The target was the AbiEi antitoxin C-terminal domain-containing protein from Actinomycetes.

Target sequence: MTYRDELREIAMGNHGFVTTRQAVAAGVPSAELPKLAQHAGLESVSYGLYRFTDLPAEENDQAAEAVLRAGHGAYLYGESVLALHGGLADVNPDRVLVAVHRRVRRDLPSFMSIVQGSPDDVITVYDGIPSQDVAGALLASRNRIGDQRLRSAADRARAEGLLTAREFARLRERLTE

Starting minibinder: SLRLIKIILRFIIGIKDDPHAQYLAREFLEELEADADPEGQERAAKFLEHNREELVHKYGPELAEFIREN

A model of the two together, with the target as the first chain:
Amino acid sequence: MTYRDELREIAMGNHGFVTTRQAVAAGVPSAELPKLAQHAGLESVSYGLYRFTDLPAEENDQAAEAVLRAGHGAYLYGESVLALHGGLADVNPDRVLVAVHRRVRRDLPSFMSIVQGSPDDVITVYDGIPSQDVAGALLASRNRIGDQRLRSAADRARAEGLLTAREFARLRERLTE
Amino acid sequence: SLRLIKIILRFIIGIKDDPHAQYLAREFLEELEADADPEGQERAAKFLEHNREELVHKYGPELAEFIREN
């Protein structure tokens, strides 16, 4: 198996993306990535981030890109998590919200926004994308979507197996006057 | 089936990759063991459906063996 084939396998499970860190962890020399990007259907997206240009587009590719561009430890946040889970609360945020715990020093495209994450944020993985848990994302979105839509989203999330009984009860409590 | 749902939830609880997924699996399993009503079963099935591709892709052989043994 060639280095290109190994990197393509990683990218197929990662929304078409591969990082320098992932390549090195798989035993591919980091120098191979820029070399392949010149003539092998691999595109440099940002420093240390590459994309295979011939892999099929998938629904959550933009959310995955945003988190990968933000770097190690970043995760999808708030309304963008609701959008990831089948559009809970019928949200369509203007920008992909990504939370970080460290400063992002690189320029980022305008389709995404960085927020500072809380140490109390619960981070999980959905569709291969690091993301805030659904209960936290609902609470983080409260001011933007309002209590009626938040209540409806919590009911749907519970039915879809995205919330525990305990999390759901806590959300209902927070929404009661 | 309820039996298969519980077996797969136990498999997820044993995985160390995502503590929050383990937490959800544990809570859904406890809910089903306390009361196996149809709504609880459907919620657990939906949770498993959201995880299906990762489970098959990453753990397919291990999961198949675990199901056979349980």
């Amino acid at each position: 198996m060639t280095y290109r084939d190994e990197l393509r396998e990683i990218a197929m499970g990662n929304h078409g993306f591969v990082t320098t860190r992932q390549a090195v962890a798989a035993g591919v020399p980091s120098a191979e990535l820029p070399k392949l990007a010149q003539h092998a259907g691999l595109e440099s997206v940002s420093y240390g981030l590459y994309r295979f240009t011939d892999l099929p587009a998938e629904e959550n590719d933009q959310a995955a890109e945003a988190v990968l561009r933000a770097g190690h430890g970043a995760y999808l946040y708030g309304e963008s998590v609701l959008a990831l889970h089948g559009g809970l609360a019928d949200v369509n945020p203007d920008r992909v919200l990504v939370a970080v715990h460290r400063r992002v020093r690189r320029d980022l495209p305008s389709f995404m926004s960085i927020v500072q994450g809380s140490p109390d944020d619960v981070i999980t993985v959905y569709d291969g994308i690091p993301s805030q848990d659904v209960a936290g994302a609902l609470l983080a979105s409260r001011n933007r979507i309002g209590d009626q839509r938040l209540r409806s989203a919590a009911d749907r999330a519970r039915a879809e197996g995205l919330l525990t009984a305990r999390e759901f009860a806590r959300l209902r409590e927070r929404l009661t006057e | 089936s309820l039996r298969l749902i519980k077996i797969i939830l136990r498999f997820i609880i044993g995985i160390k990759d995502d503590p929050h997924a383990q937490y959800l699996a544990r809570e859904f399993l406890e809910e089903l063991e306390a009361d196996a009503d149809p709504e609880g079963q459907e919620r657990a099935a939906k949770f498993l459906e959201h995880n299906r591709e990762e489970l098959v892709h990453k753990y397919g052989p291990e999961l198949a063996e675990f199901i056979r043994e349980n």

All structures and binding outcomes here were computed, not measured.

In the E27Y variant, the predicted interaction with the target was greatly weakened. E27, on the binder's second helix, had rested against target T164 and formed a salt bridge with target R166. With tyrosine there, the binder could not be placed reliably, so there were no new contacts to interpret. Losing the negative charge opposite the arginine was a plausible cause.

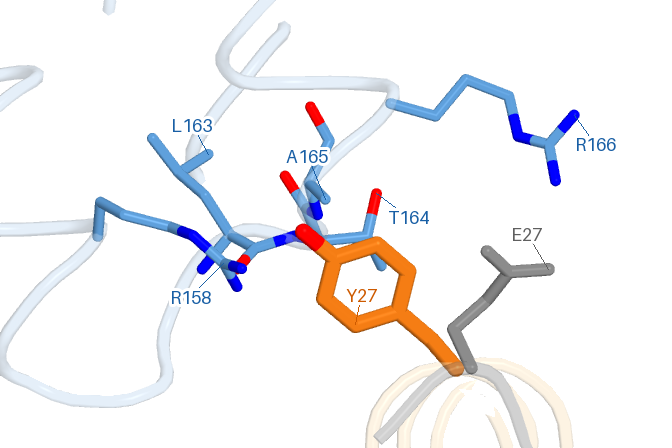
E27Y overlaid on the earlier pose, with the old side chain in gray, the new one in orange, and target R158, L163, T164, A165 and R166 in blue. In every panel, a dashed line is a polar contact in that particular model; only those that persist from model to model count as bonds in the text.

L24Q on the binder moved predicted binding up against the starting baseline. The leucine, also on helix 2, had only leaned on target T164. Glutamine kept that contact, reached target E167, and hydrogen bonded to both E167 and the backbone of target L162. Its amide can donate and accept hydrogen bonds, which probably suited this polar spot better than a hydrocarbon did. Elsewhere, binder F28 shifted from target L163 to T164, binder Y23 left T164, and binder H57 met target G13. L24Q was carried forward.

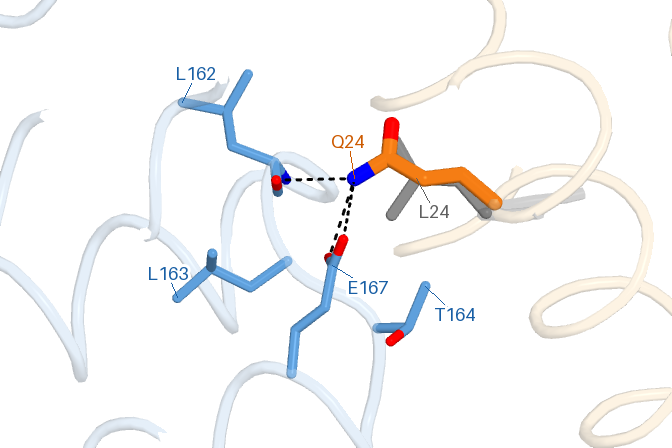
L24Q with target L162, L163, T164 and E167.

For the H50G variant, the modelled affinity declined sharply. H50, on the binder's third helix, had hydrogen bonded to the backbone of target E160 and lain against target L162. Glycine held no lasting contact, and the losses spread to other binder residues, including the salt bridge from K46 to target E160. Glycine favors helices poorly, so a loosened helix may have mattered more than the missing histidine contacts.

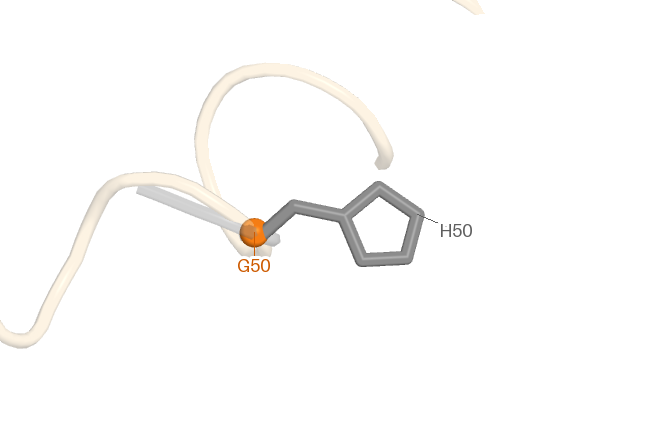
H50G, with the earlier binder overlaid on the new pose and no target residue near enough to draw.

With F47R, affinity for the target was expected to decrease steeply. The phenylalanine on helix 3 had covered target G161, where the lack of a side chain lets a ring approach the backbone. Arginine hydrogen bonded to that backbone instead, while binder Q24 lost its packing against target E167. A flexible, charged side chain was apparently a poor replacement for the ring, even with a new hydrogen bond.

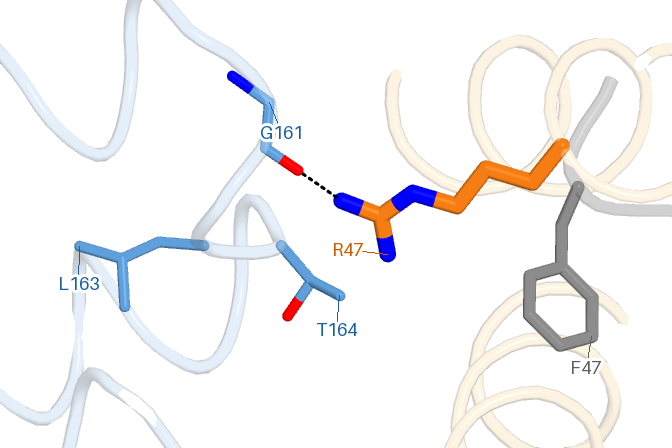
F47R with target G161, L163 and T164, the earlier binder overlaid on the new pose.

Set against the baseline, the H57K design was about equal in predicted binding. The histidine, farther along helix 3, had touched target G13 and hydrogen bonded to its backbone, whereas lysine only grazed target M12 and G13. This suggested that the histidine's contacts contributed little. The baseline kept H57.

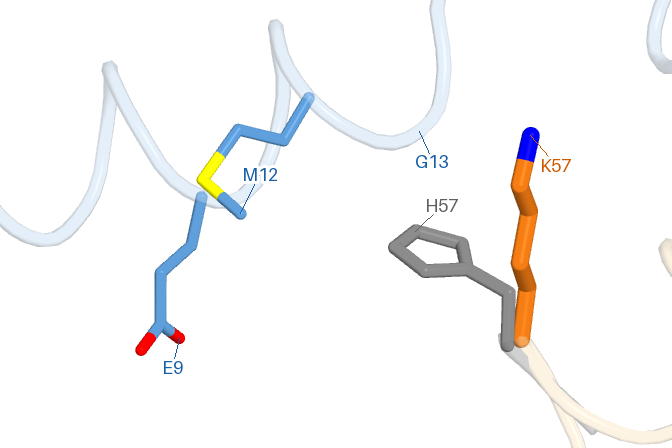
H57K with target E9, M12 and G13.

In the K46N variant, the computed interaction was weakened. K46 on helix 3 had formed a salt bridge with target E160. Asparagine stayed against E160 and found a hydrogen bond to the backbone of target A159, but that seemingly did not repay the lost charge pair. Binder D18 also lost its packing against target T124.

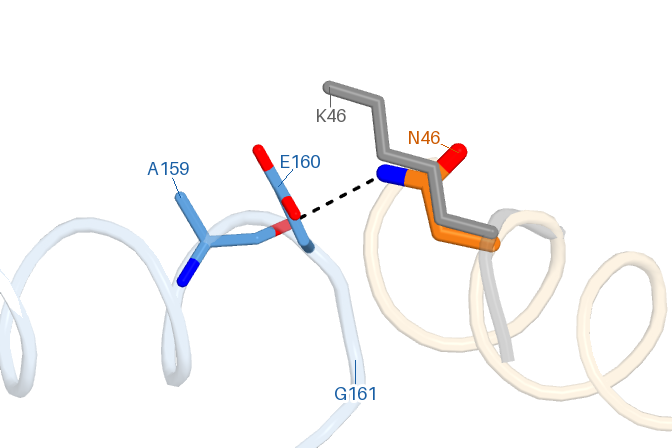
K46N with target A159, E160 and G161.

E53H on the binder raised predicted binding above the baseline. E53 on helix 3 had held a negative charge close to target D127, another acid. Histidine settled against target G13, D127 and G128 and hydrogen bonded to the G13 backbone. Relief of the repulsion was a likely reason for the gain, perhaps helped by the new contacts. The baseline became L24Q/E53H.

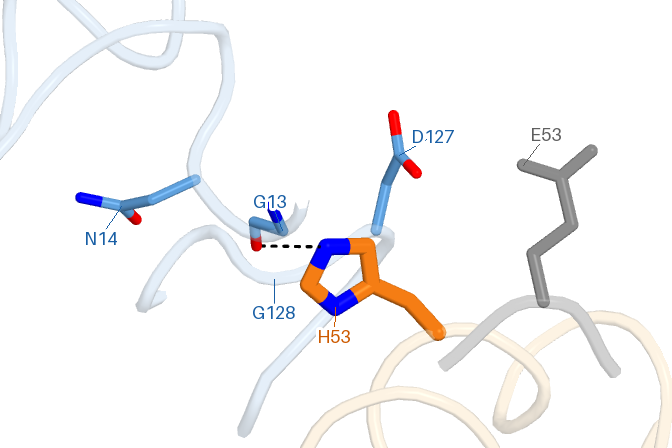
E53H with target G13, N14, D127 and G128.

For Q24I/E27W, the predicted affinity fell a long way. Isoleucine still touched target T164 but gave up the hydrogen bonds to target L162 and E167. Tryptophan lay against target T164 and R166 without the salt bridge, and binder F28 and E31 lost contacts too. Hydrophobic bulk appeared unable to stand in for the polar pairings, although the blame could not be divided between the substitutions.

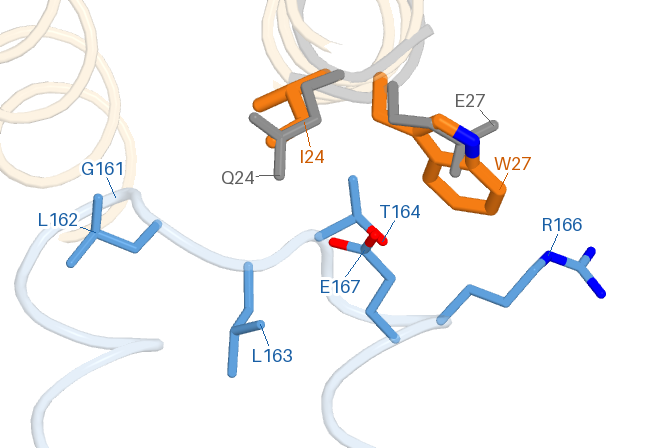
Q24I/E27W with target G161, L162, L163, T164, R166 and E167.

With H20R/E31I, affinity was expected to drop far below the baseline. On helix 2, H20 had nestled among target V122, T124 and D133 and hydrogen bonded to target E167. Binder E31 had paired with target R158 and hydrogen bonded to the backbone of target A165. The variant adopted a different pose, in which R20 had no stable partner and I31 merely brushed target R166. Either substitution, or both, could have dislodged the binder.

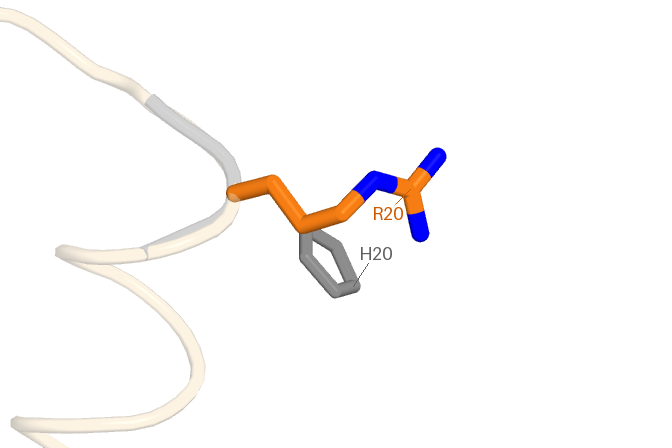
H20R, with the earlier binder overlaid on the new pose and no target residue within drawing range.

Compared with the baseline, E31F/K46R was predicted to bind far more weakly. No dependable arrangement of the complex emerged. Phenylalanine could not have kept the salt bridge from binder E31 to target R158, whereas arginine could in principle have kept the one from binder K46 to target E160. Chemistry therefore made E31F the likelier culprit, but neither substitution was tested alone.

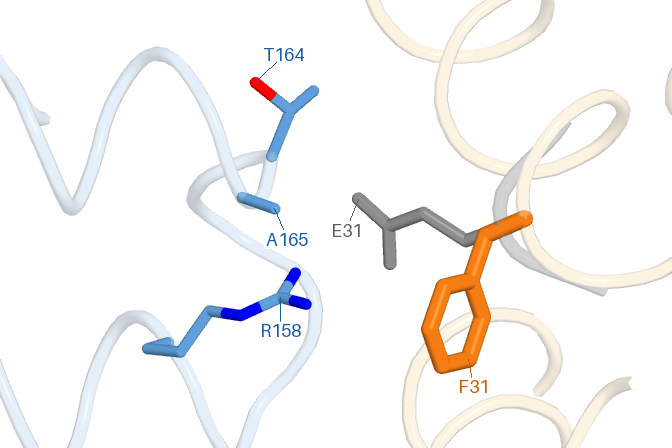
E31F overlaid on the earlier pose, with target R158, T164 and A165.

In the G40N variant, the modelled interaction was preserved. Neither residue at this helix 3 position engaged the target consistently. Binder E31 lost its hydrogen bond to the backbone of target A165 at no evident cost, suggesting that this bond was dispensable. The substitution was not kept.

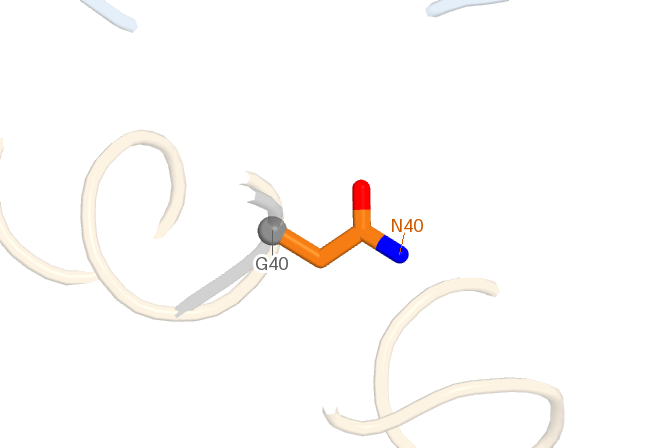
G40N, with no target residue close enough to show.

R43Y on the binder sent predicted binding far below the baseline. R43 on helix 3 had lain against target R158 and A159, despite the like charge of R158. Tyrosine removed that apparent repulsion and touched the same residues, so the contacts did not explain the loss. A close pair of like charges was evidently not always worth removing.

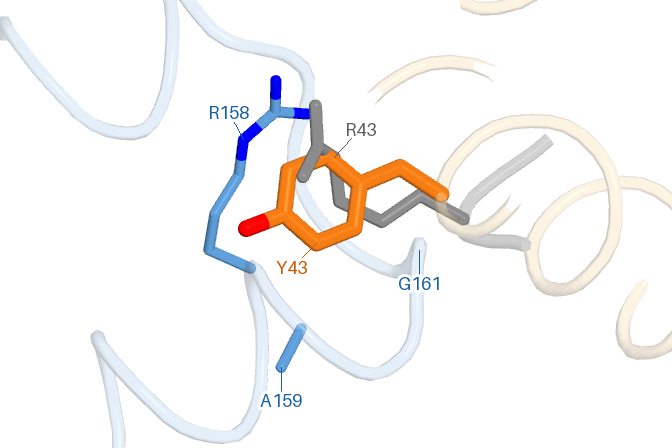
R43Y with target R158, A159 and G161.

For Y23R/H53S, the computed affinity held steady. Y23 on helix 2 had touched target E167, and binder H53 had engaged target G13, D127 and G128, but neither replacement made a persistent contact. Meanwhile, binder E27 gained a hydrogen bond to target T164, and binder E30 a salt bridge with target R166. Gains may have offset losses, and serine still avoided placing an acid beside target D127. The baseline was unchanged.

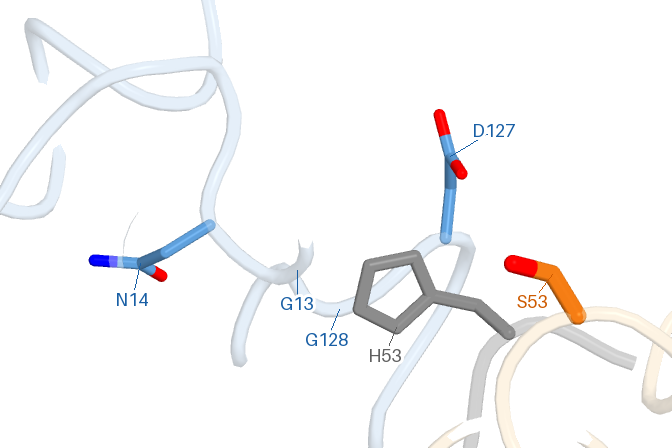
H53S with target G13, N14, D127 and G128.

With Y23Q/E54R, affinity for the target was expected to increase. Neither new side chain did much directly. Position 23 traded its contact with target E167 for a glancing one with R166, and position 54 on helix 3 nearly let go of target V125. Binder F47 also left target G161.

The benefit may have been indirect, as binder E27 hydrogen bonded to target T164, binder E30 paired with target R166, and binder F28 regained target L163. The E27 and E30 contacts had now appeared in both designs lacking Y23, hinting that the tyrosine had hindered them, though neither substitution was isolated. Both joined the baseline, making it Y23Q/L24Q/E53H/E54R.

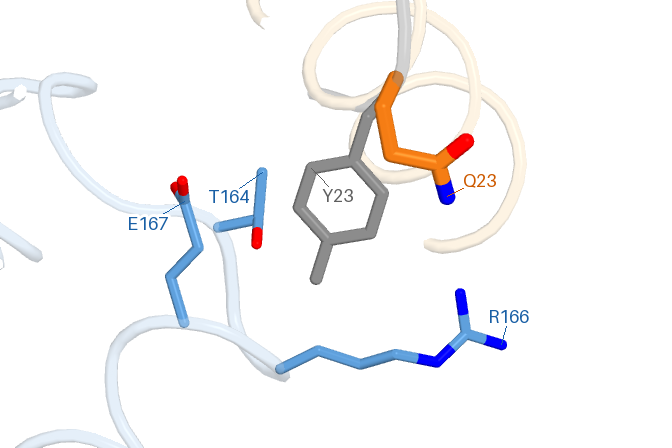
Y23Q with target T164, R166 and E167.

Set against this baseline, H50N was indistinguishable in predicted binding. Asparagine reproduced the histidine's hydrogen bond to the backbone of target E160 and its contact with target L162. It added a bond to the backbone of target G161, and binder F47 returned to that glycine. The extra contacts brought no clear advantage, and H50 stayed.

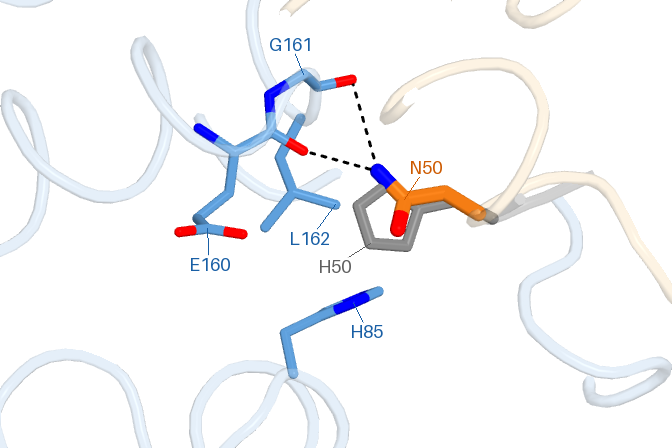
H50N with target H85, E160, G161 and L162.

In the H50A variant, the predicted interaction was also maintained. Alanine lost the hydrogen bond to target E160 and scarcely reached target L162, while binder F47 again met target G161. Alanine supports a helix well, so its contrast with glycine suggested that backbone stability mattered more here than the histidine's contacts, although the two were tested on different baselines. H50A was not adopted.

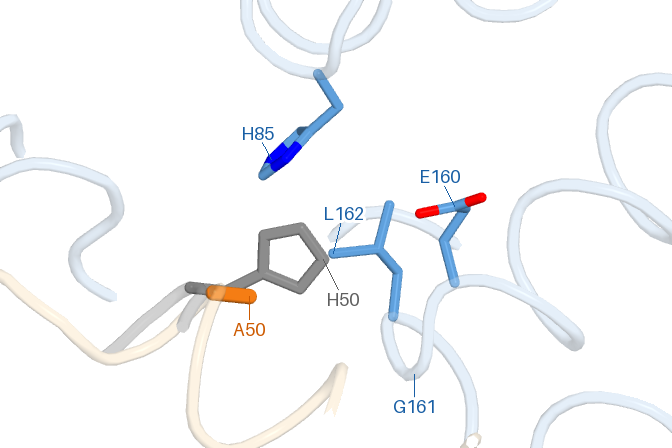
H50A with target H85, E160, G161 and L162.

E49K on the binder left computed binding level with the baseline. This helix 3 position had no regular contact with the target before or after, which probably explained why a charge reversal was tolerated. E49 was retained.

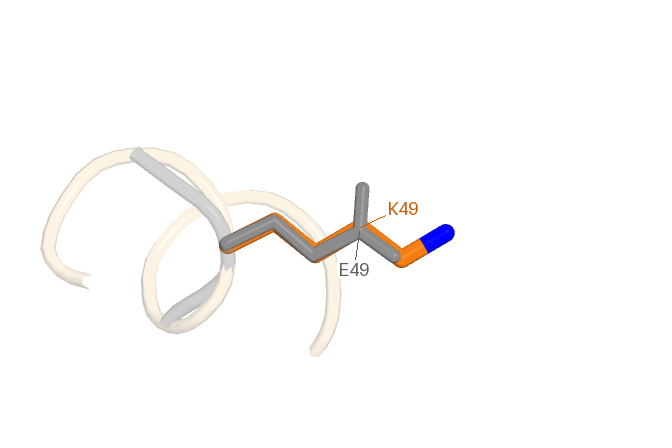
E49K, with no target residue near enough to appear.

For F28L/R43P, the predicted affinity declined. F28 on helix 2 had spanned target G161, L163 and T164, while the smaller leucine reached only T164. Proline kept contact with target R158 but lost A159, and may have strained helix 3 because it lacks a backbone NH. Binder F47 regained target G161 without rescuing the design. The separate costs of the substitutions remained unknown.

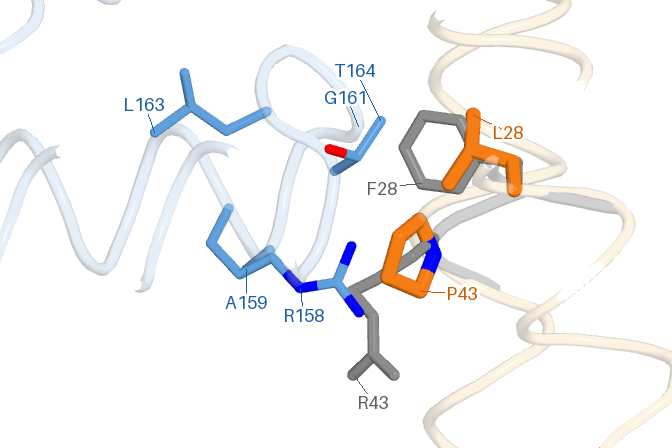
F28L/R43P with target R158, A159, G161, L163 and T164.

The best design overall was Y23Q/L24Q/E53H/E54R, which was predicted to bind far better than the start.

Final sequence: SLRLIKIILRFIIGIKDDPHAQQQAREFLEELEADADPEGQERAAKFLEHNRHRLVHKYGPELAEFIREN

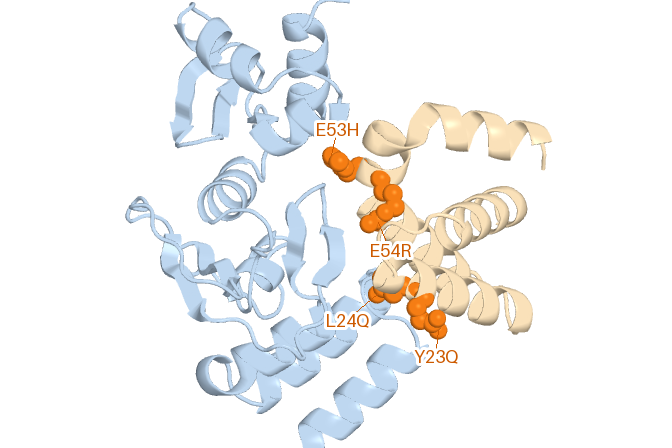
The whole final complex, with the target in pale blue, the binder in pale orange, and side chains that differ from the start as orange spheres.

Taken together, the predictions favored a binder that met the target's R158 to E167 stretch with matched charges and hydrogen bonds. On helix 2, that meant glutamine at 24 for target E167 and the L162 backbone, acids at 27 and 30 for target R166, and an acid at 31 for target R158. On helix 3, it meant lysine at 46 for target E160, arginine at 43 for reasons the contacts left unclear, and a non-acidic residue such as histidine at 53 beside target D127. The favored design also kept aromatic rings at 28 and 47, used binder D18 and H20 to hold the target strand around T124, and carried Q23 together with R54.

Binder positions 40, 49 and 57 tolerated the substitutions tried, and position 50 accepted asparagine or alanine. The predictions argued against glycine at 50, arginine at 47, tyrosine at 43 and asparagine at 46, and against the F28L/R43P pair. Most consistently, they disfavored designs that traded the polar side chains at 24, 27 or 31 for hydrophobic or aromatic ones.